Q: The target is a PaaI family thioesterase from Bacteroidota: MQWLDPVLVKATEGQLTFAYTIRPEMTNPIGTLHGGVTAAIIDDAIGATMFSLGEPHFYTTLNNVIDYFAPAWPGQEVLAITSLIKRGRQIVHAQCEIRERNENKLLARGISNLMRTDRKKEINT

The starting nanobody, numbered sequentially, is: QVQLVESGGGLVQAGGSLRLSCAASGFTLSDAHVAWYRQAPGKEREWVAAIGKGTGRTKYADSVKGRFTISRDNAKNTVYLQMNSLKPEDTAVYYCYVLSRRAYWGQGTQVTVSA

Computed backbone of the complex, before any changes:
């Protein structure tokens, strides 16, 4: 999602890391990173990770459960670090941790289950 | 089919410059995340620079910051890595990584910097 302004800073099999700068317009009324923006970051990063797998079928998100552990502030850089917990035939379990870059503090963690659909990707487009 | 064609590597003296190219066909690079990686013999592949989709925000590894510039030319569907003030420790095979609807690695282009 362009509004989030992600930059891909690490790519290995089944794991991507995206960097984000927290902007003032991303905050809740208290002045910390809005929980809804954190959820969008997690969803976007997991979706990109699914694309990176090269699977011929599209996957649909069944859920996205997020735990929030600490606030983030404008000006901070955060990392969204995805991984595959389990890559099943029908269901993929994926995780995304949100960490503050300088101290590596865990700010939030999302877990998603994604289900394979019968729809296939257009490999040549 | 989707193709990535890397070019621009070669032998250069320390202090010199090279421009690497990663040209894509079969999809639009402006809709993709693009990163350059490098791998020296006996070392792990390391991230060098990246340009995001959309606005094209860039980031660099500390070891190359100020010397390397990543850019995109949408008309040519190509991403460049301009490498200035090259050092012998920049010697490596440079890989283009592209993430759009799928992940693609280029075949790599050799950069050799002599003292």
């Amino acid at each position: 999602m362009q509004w989030l302004d992600p930059v891909l800073v690490k790519a290995t099999e089944g794991q991507l890391t995206f960097a984000y700068t927290i902007r003032p317009e991303m905050t809740n009324p208290i002045g910390t990173l809005h929980g809804g923006v954190t959820a969008a970051i997690i969803d976007d990063a997991i979706g990109a990770t699914m694309f990176s797998l090269g699977e011929p079928h599209f996957y649909t998100t069944l859920n996205n459960v997020i735990d929030y552990f600490a606030p983030a502030w404008p000006g901070q850089e955060v990392l969204a670090i995805t991984s595959l917990i389990k890559r099943g035939r029908q269901i993929v379990h994926a995780q995304c941790e949100i960490r503050e870059r300088n101290e590596n503090k865990l700010l939030a963690r999302g877990i998603s289950n994604l289900m394979r659909t019968d729809r296939k990707k257009e490999i040549n487009t | 089919q989707v193709q990535l064609v890397e070019s621009g590597g070669g032998l250069v003296q320390a202090g010199g410059s090279l421009r690497l190219s990663c040209a894509a066909s079969g999809f639009t690079l402006s809709d993709a995340h693009v990163a350059w990686y490098r791998q020296a013999p006996g070392k792990e592949r390391e991230w060098v620079a990246a340009i995001g989709k959309g606005t094209g925000r860039t980031k660099y590894a500390d070891s190359v910051k100020g010397r390397f510039t990543i850019s995109r030319d949408n008309a040519k569907n190509t991403v460049y890595l301009q490498m200035n003030s090259l050092k012998p420790e920049d010697t490596a095979v440079y890989y283009c990584y592209v993430l759009s609807r799928r992940a693609y690695w280029g075949q790599g282009t050799q950069v050799t910097v002599s003292a």

A: All structures and binding changes here are computed predictions, not laboratory measurements.

Q: The first round changes G to S at position 52 and G to R at position 54, in the binder's CDR2 loop. The glycines only graze target P6 and Q2, respectively. Should I prioritize this variant?

A: Yes, predicted binding rises, and it becomes the working design. Binder S52 hydrogen-bonds to target D5, while binder R54 lies against target Q2 and hydrogen-bonds to it. Both may anchor the loop, but their contributions cannot be separated.

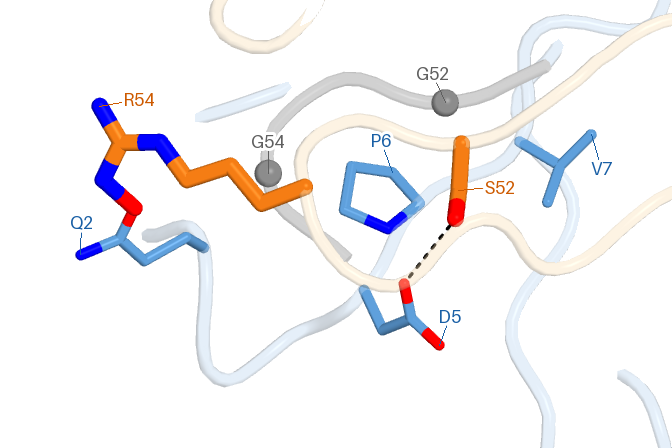
G to S at position 52 and G to R at position 54 near target Q2, D5 and P6, with old side chains gray, new ones orange and target residues blue. The close-ups each come from a single predicted structure, whose polar contacts are dashed; the text follows the consensus of the predictions, so the two can differ.

Q: Next come R to K at position 54 and R to E at position 57, whose arginine forms salt bridges with target D5 and E77. Is this variant predicted to bind more strongly?

A: No, it appears to bind more weakly. Binder K54 contacts target D5 instead of Q2, and binder E57 puts negative charge beside target D5 and E77. Repulsion is plausible, though either mutation could contribute.

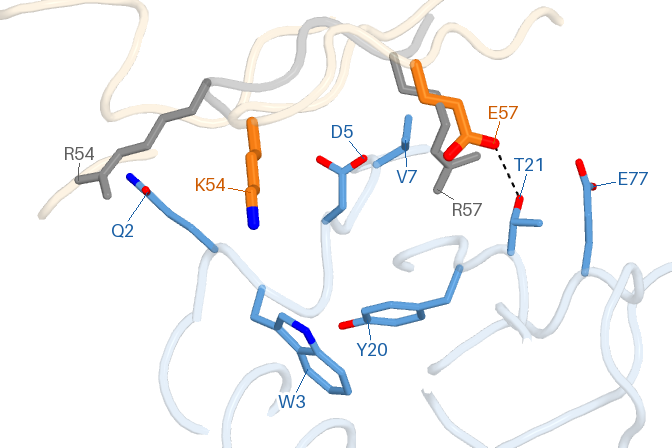
R to K at position 54 and R to E at position 57, near target Q2, D5 and E77.

Q: Take G to P at position 26 in CDR1, with R to K at position 102 in CDR3. The glycine brushes target N124, and the arginine target F51 and I123. Is this a poorer binder?

A: No, it is predicted to be equivalent, and neither mutation is kept. Binder P26 rests against target N124, while binder K102 still makes only glancing contact, apparently adding little.

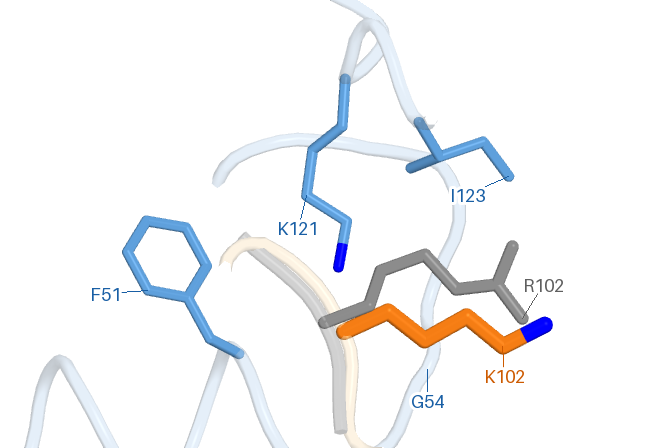
R to K at position 102, near target F51, G54 and I123.

Q: Which way does affinity move with R to Y at position 57 and Y to H at position 97? The arginine pairs with target D5 and E77, and the CDR3 tyrosine covers target L8 and A11.

A: Sharply downward in the prediction, with no reliable bound arrangement. Lost charge pairing, reduced hydrophobic contact or both could be responsible.

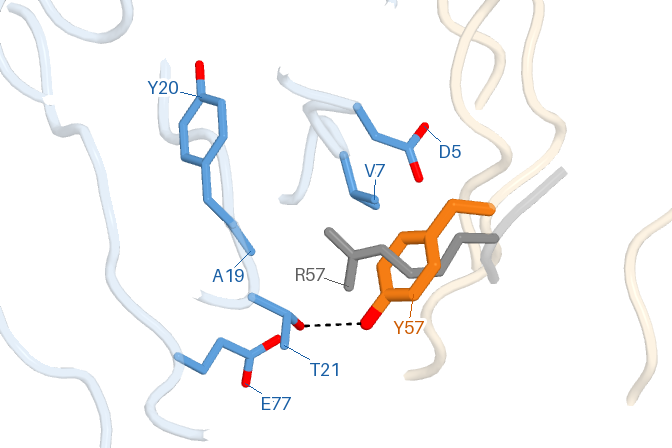
R to Y at position 57, near target D5, V7 and E77.

Q: Binder K59, in CDR2, touches target V7, V9 and A19, pairs with E77 and sits near the positive target R101. Does K to W at position 59 reduce affinity?

A: Yes, predicted affinity drops greatly. The tryptophan reaches target L79 and R101, but the lysine's salt bridge disappears, and binder R57 loses hydrogen bonds to the target backbone. The bulky ring may disturb its neighbors.

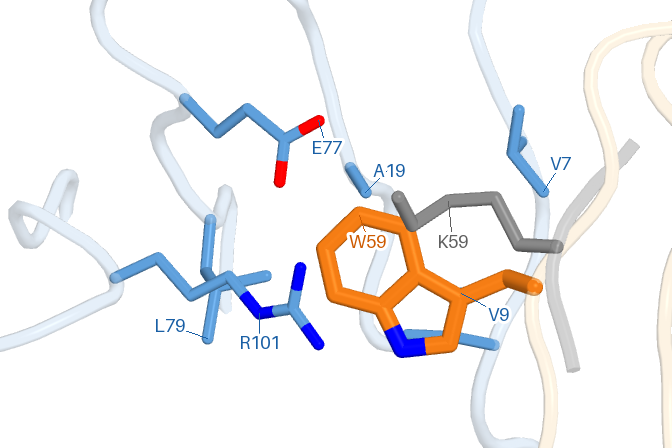
K to W at position 59, near target E77, L79 and R101.

Q: Where does R to W at position 102 stand against the working design, whose arginine merely skims target F51 and I123?

A: Ahead in predicted binding, so it is carried forward. The tryptophan lies against target loop residues G54, E55, P56, K121, E122 and N124, and hydrogen-bonds to the E122 backbone. Its broad ring probably bridges the two stretches of loop.

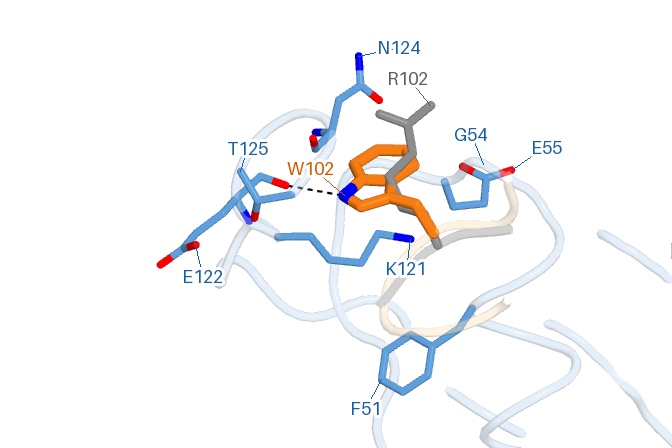
R to W at position 102, near target G54, E55, K121 and E122.

Q: Should I prioritize I in place of R at position 57? Besides its salt bridges, the arginine touches target V7 and hydrogen-bonds to T21.

A: There is no particular reason to, as predicted binding is about unchanged, and arginine stays. Isoleucine retains only the contact with target V7, suggesting that the salt bridges are not indispensable.

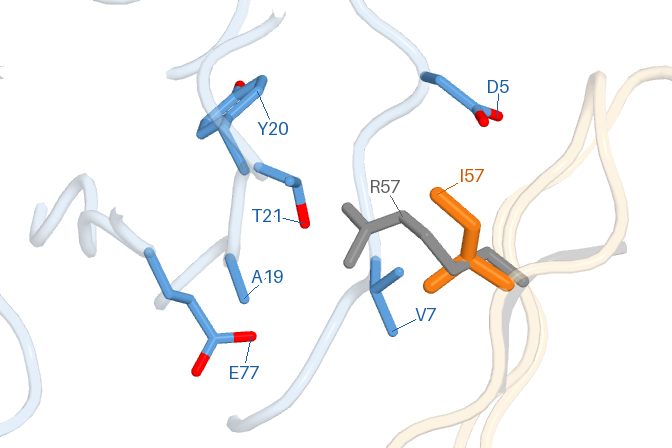
R to I at position 57, near target D5, V7 and E77.

Q: K replaces W at position 102, removing the ring that spans the target loops. Is this predicted to bind more strongly?

A: No, it appears weaker. Lysine only grazes target F51 and G54, so a thin, flexible chain seems a poor substitute for the ring.

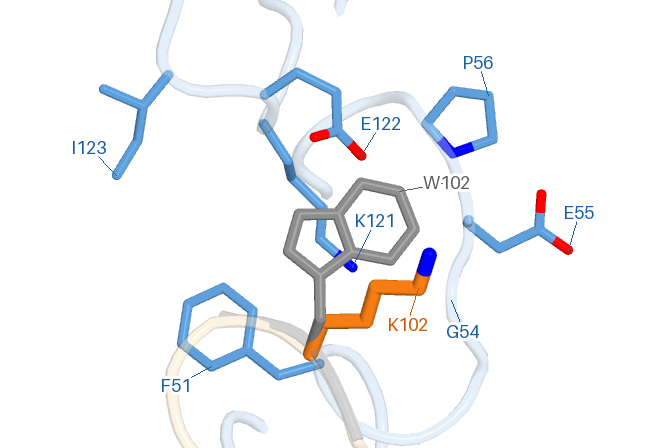
W to K at position 102, near target F51, G54 and E122.

Q: Does W to L at position 102, replacing the same ring with a smaller hydrophobic group, make a poorer binder?

A: Yes, it is predicted to be poorer. Leucine contacts target G54 and I123 but lacks the hydrogen bond to E122. Hydrophobicity alone is apparently insufficient.

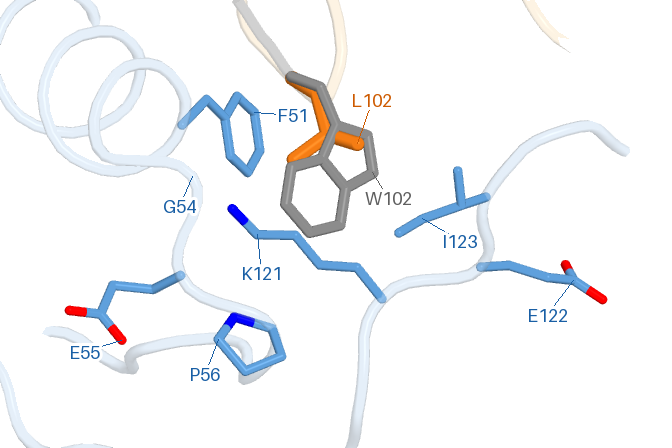
W to L at position 102, near target G54, E122 and I123.

Q: Binder T55, in CDR2, hydrogen-bonds to target D5 through both side chain and backbone. Which way does affinity move with T to K at position 55?

A: Computed affinity stays put, and threonine remains. The lysine finds no lasting target contact. Neighbors may hold target D5 well enough, or a new hydrogen bond from binder Y104 to target N124 may compensate.

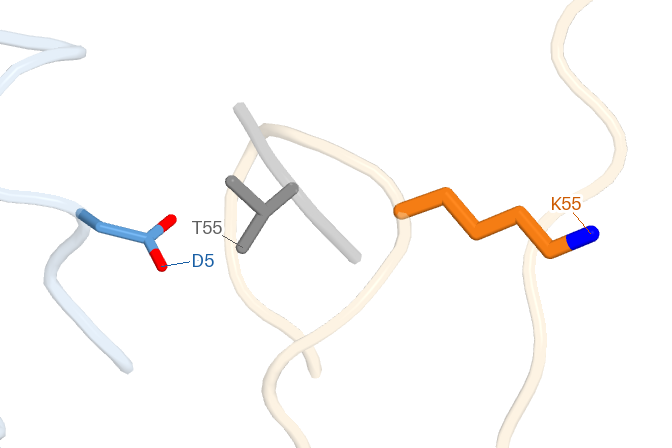
T to K at position 55, near target D5.

Q: This round pairs A to W at position 50 with L to I at position 99. The CDR2 alanine brushes target V7 and L8, and the CDR3 leucine sits against target helix residues A48, F51 and S52. Does this reduce affinity?

A: Yes, predicted affinity falls steeply, and no dependable complex emerges. Tryptophan may crowd the target strand, or isoleucine may fit the helix badly. This round cannot distinguish them.

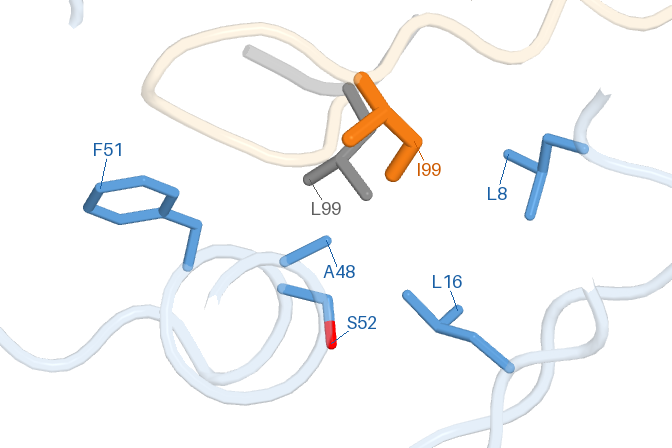
L to I at position 99, overlaid on the earlier design's pose, near target A48, F51 and S52.

Q: Where does R to S at position 57 with W to R at position 102 stand? These replace the partners of the target's acidic pair and of its loops around P56 and E122.

A: Behind the working design in predicted binding. Binder S57 hydrogen-bonds to target D5, and binder R102 rests on target I123. Since arginine already trails tryptophan at 102, serine's own effect is unclear.

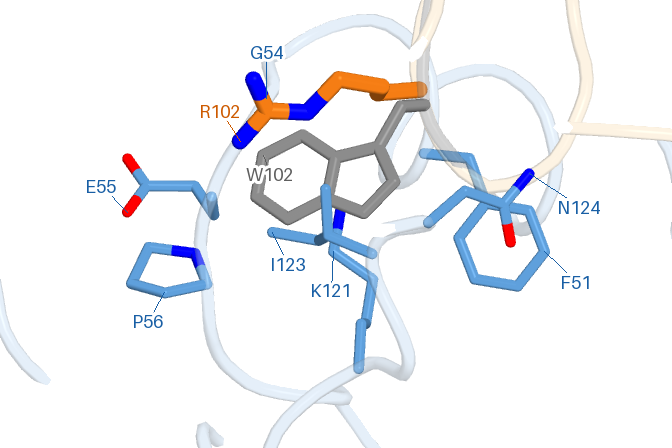
W to R at position 102, near target P56, K121 and I123.

Q: Should I prioritize W to H at position 102, putting a smaller ring against those target loops?

A: No, predicted binding falls. Histidine keeps the hydrogen bond to the target E122 backbone but lies only against K121, suggesting that tryptophan's breadth matters.

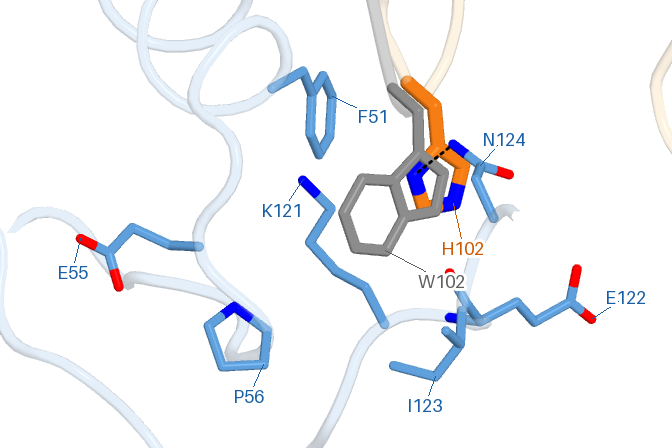
W to H at position 102, near target K121 and E122.

Q: Binder S52 touches and hydrogen-bonds to target D5. Is S to Y at position 52 predicted to strengthen binding?

A: No, it appears far weaker, and the binder cannot be placed with confidence. Tyrosine is probably too large for a space that accepts glycine or serine.

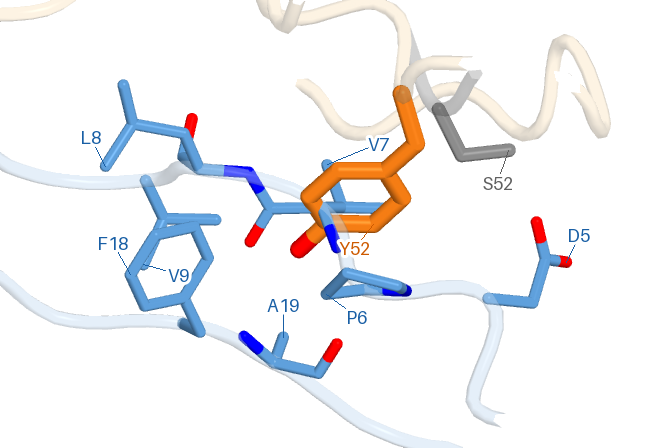
S to Y at position 52, overlaid on the earlier design's pose, near target D5, P6 and V7.

Q: Does L to E at position 99, where leucine meets target A48, F51 and S52, give a poorer binder?

A: Yes, a far poorer one by prediction, with no trustworthy arrangement to inspect. Burying a charge against this largely nonpolar patch is likely costly.

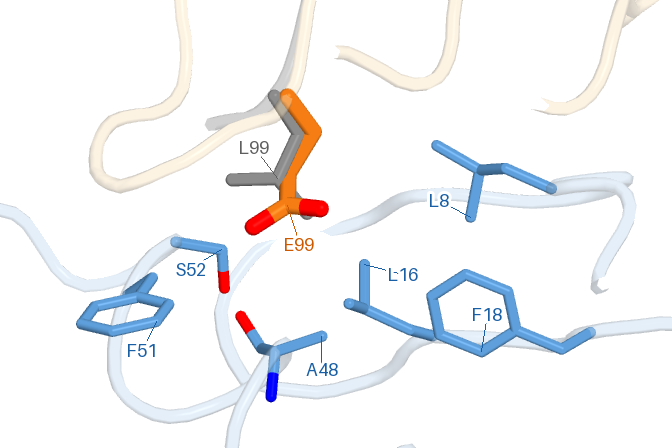
L to E at position 99, overlaid on the earlier design's pose, near target A48, F51 and S52.

Q: Which way does affinity move with K to N at position 59, where lysine pairs with target E77 close to target R101?

A: Upward in the prediction, and the mutation joins the working design. Asparagine keeps contact with target V7 and V9 and hydrogen-bonds to both E77 and R101. A compact, neutral amide probably serves both charges while relieving repulsion.

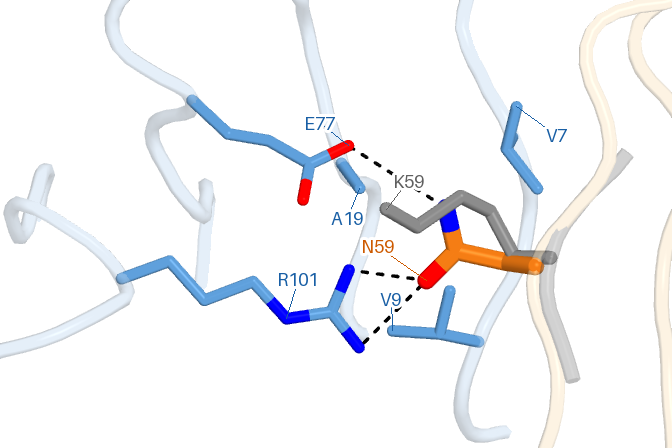
K to N at position 59, near target V7, V9, E77 and R101.

Q: Does L to M at position 99 reduce affinity? The leucine still contacts target A48, F51 and S52.

A: Yes, modelled affinity decreases greatly. Methionine touches target L16 and S52, giving up A48 and F51, while binder W47 and R54 lose hydrogen bonds to the target backbone. The site seems to need leucine's shape as well as its hydrophobicity.

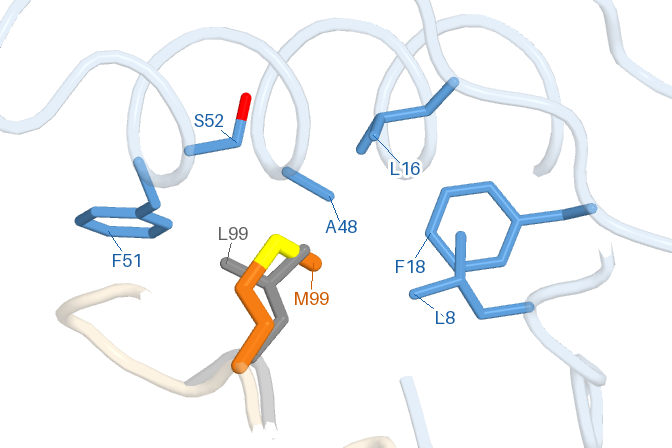
L to M at position 99, near target L16, A48, F51 and S52.

Q: Where does R to V at position 57 stand, given the arginine's contacts with target D5, V7, T21 and E77?

A: Far behind the working design in predicted binding, with no convincing complex. The contacts do not explain why valine fares so badly when isoleucine is tolerated, although the isoleucine variant has lysine at position 59.

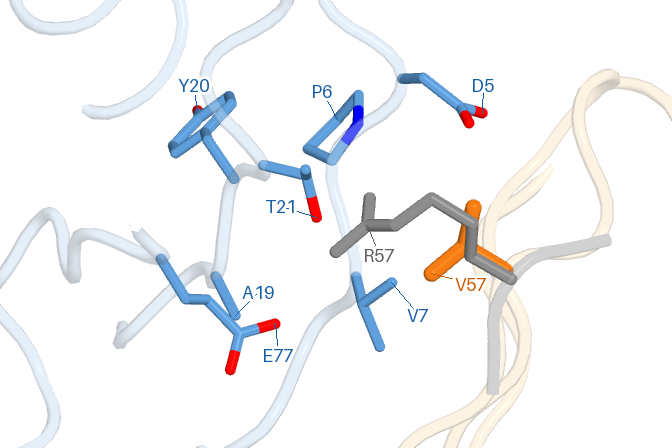
R to V at position 57, overlaid on the earlier design's pose, near target D5, V7 and E77.

Q: Which design is best overall?

A: It combines G to S at position 52, G to R at 54, K to N at 59 and R to W at 102. Its predicted binding is far better than the starting design's, with moderate confidence in the interface.

Its sequence is: QVQLVESGGGLVQAGGSLRLSCAASGFTLSDAHVAWYRQAPGKEREWVAAISKRTGRTNYADSVKGRFTISRDNAKNTVYLQMNSLKPEDTAVYYCYVLSRWAYWGQGTQVTVSA

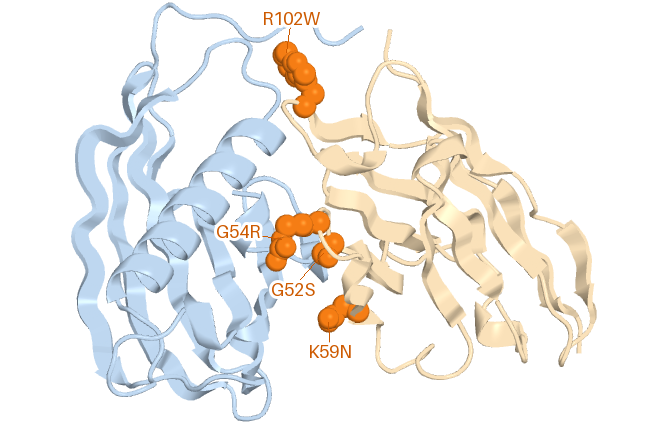
The final complex, with the target pale blue, the binder pale orange and side chains that differ from the start as orange spheres.

Q: What does this target want from a binder?

A: The predictions favor covering the target stretch from P6 to A11 with binder H33, Y37, W47 and Y97, and offering target D5 hydrogen bonds from CDR2. In that loop, they favor a small serine at 52 together with arginine at 54, and a neutral amide at 59 beside target E77 and R101. Binder position 55 tolerates lysine, while at 57 only isoleucine matches arginine among the replacements tried.

In CDR3, they favor leucine at 99 against the target helix and a broad tryptophan at 102 across the target loops. They argue against bulky rings at 52 or 59, valine and possibly negative charge at 57, glutamate or methionine at 99, and smaller or more flexible side chains at 102.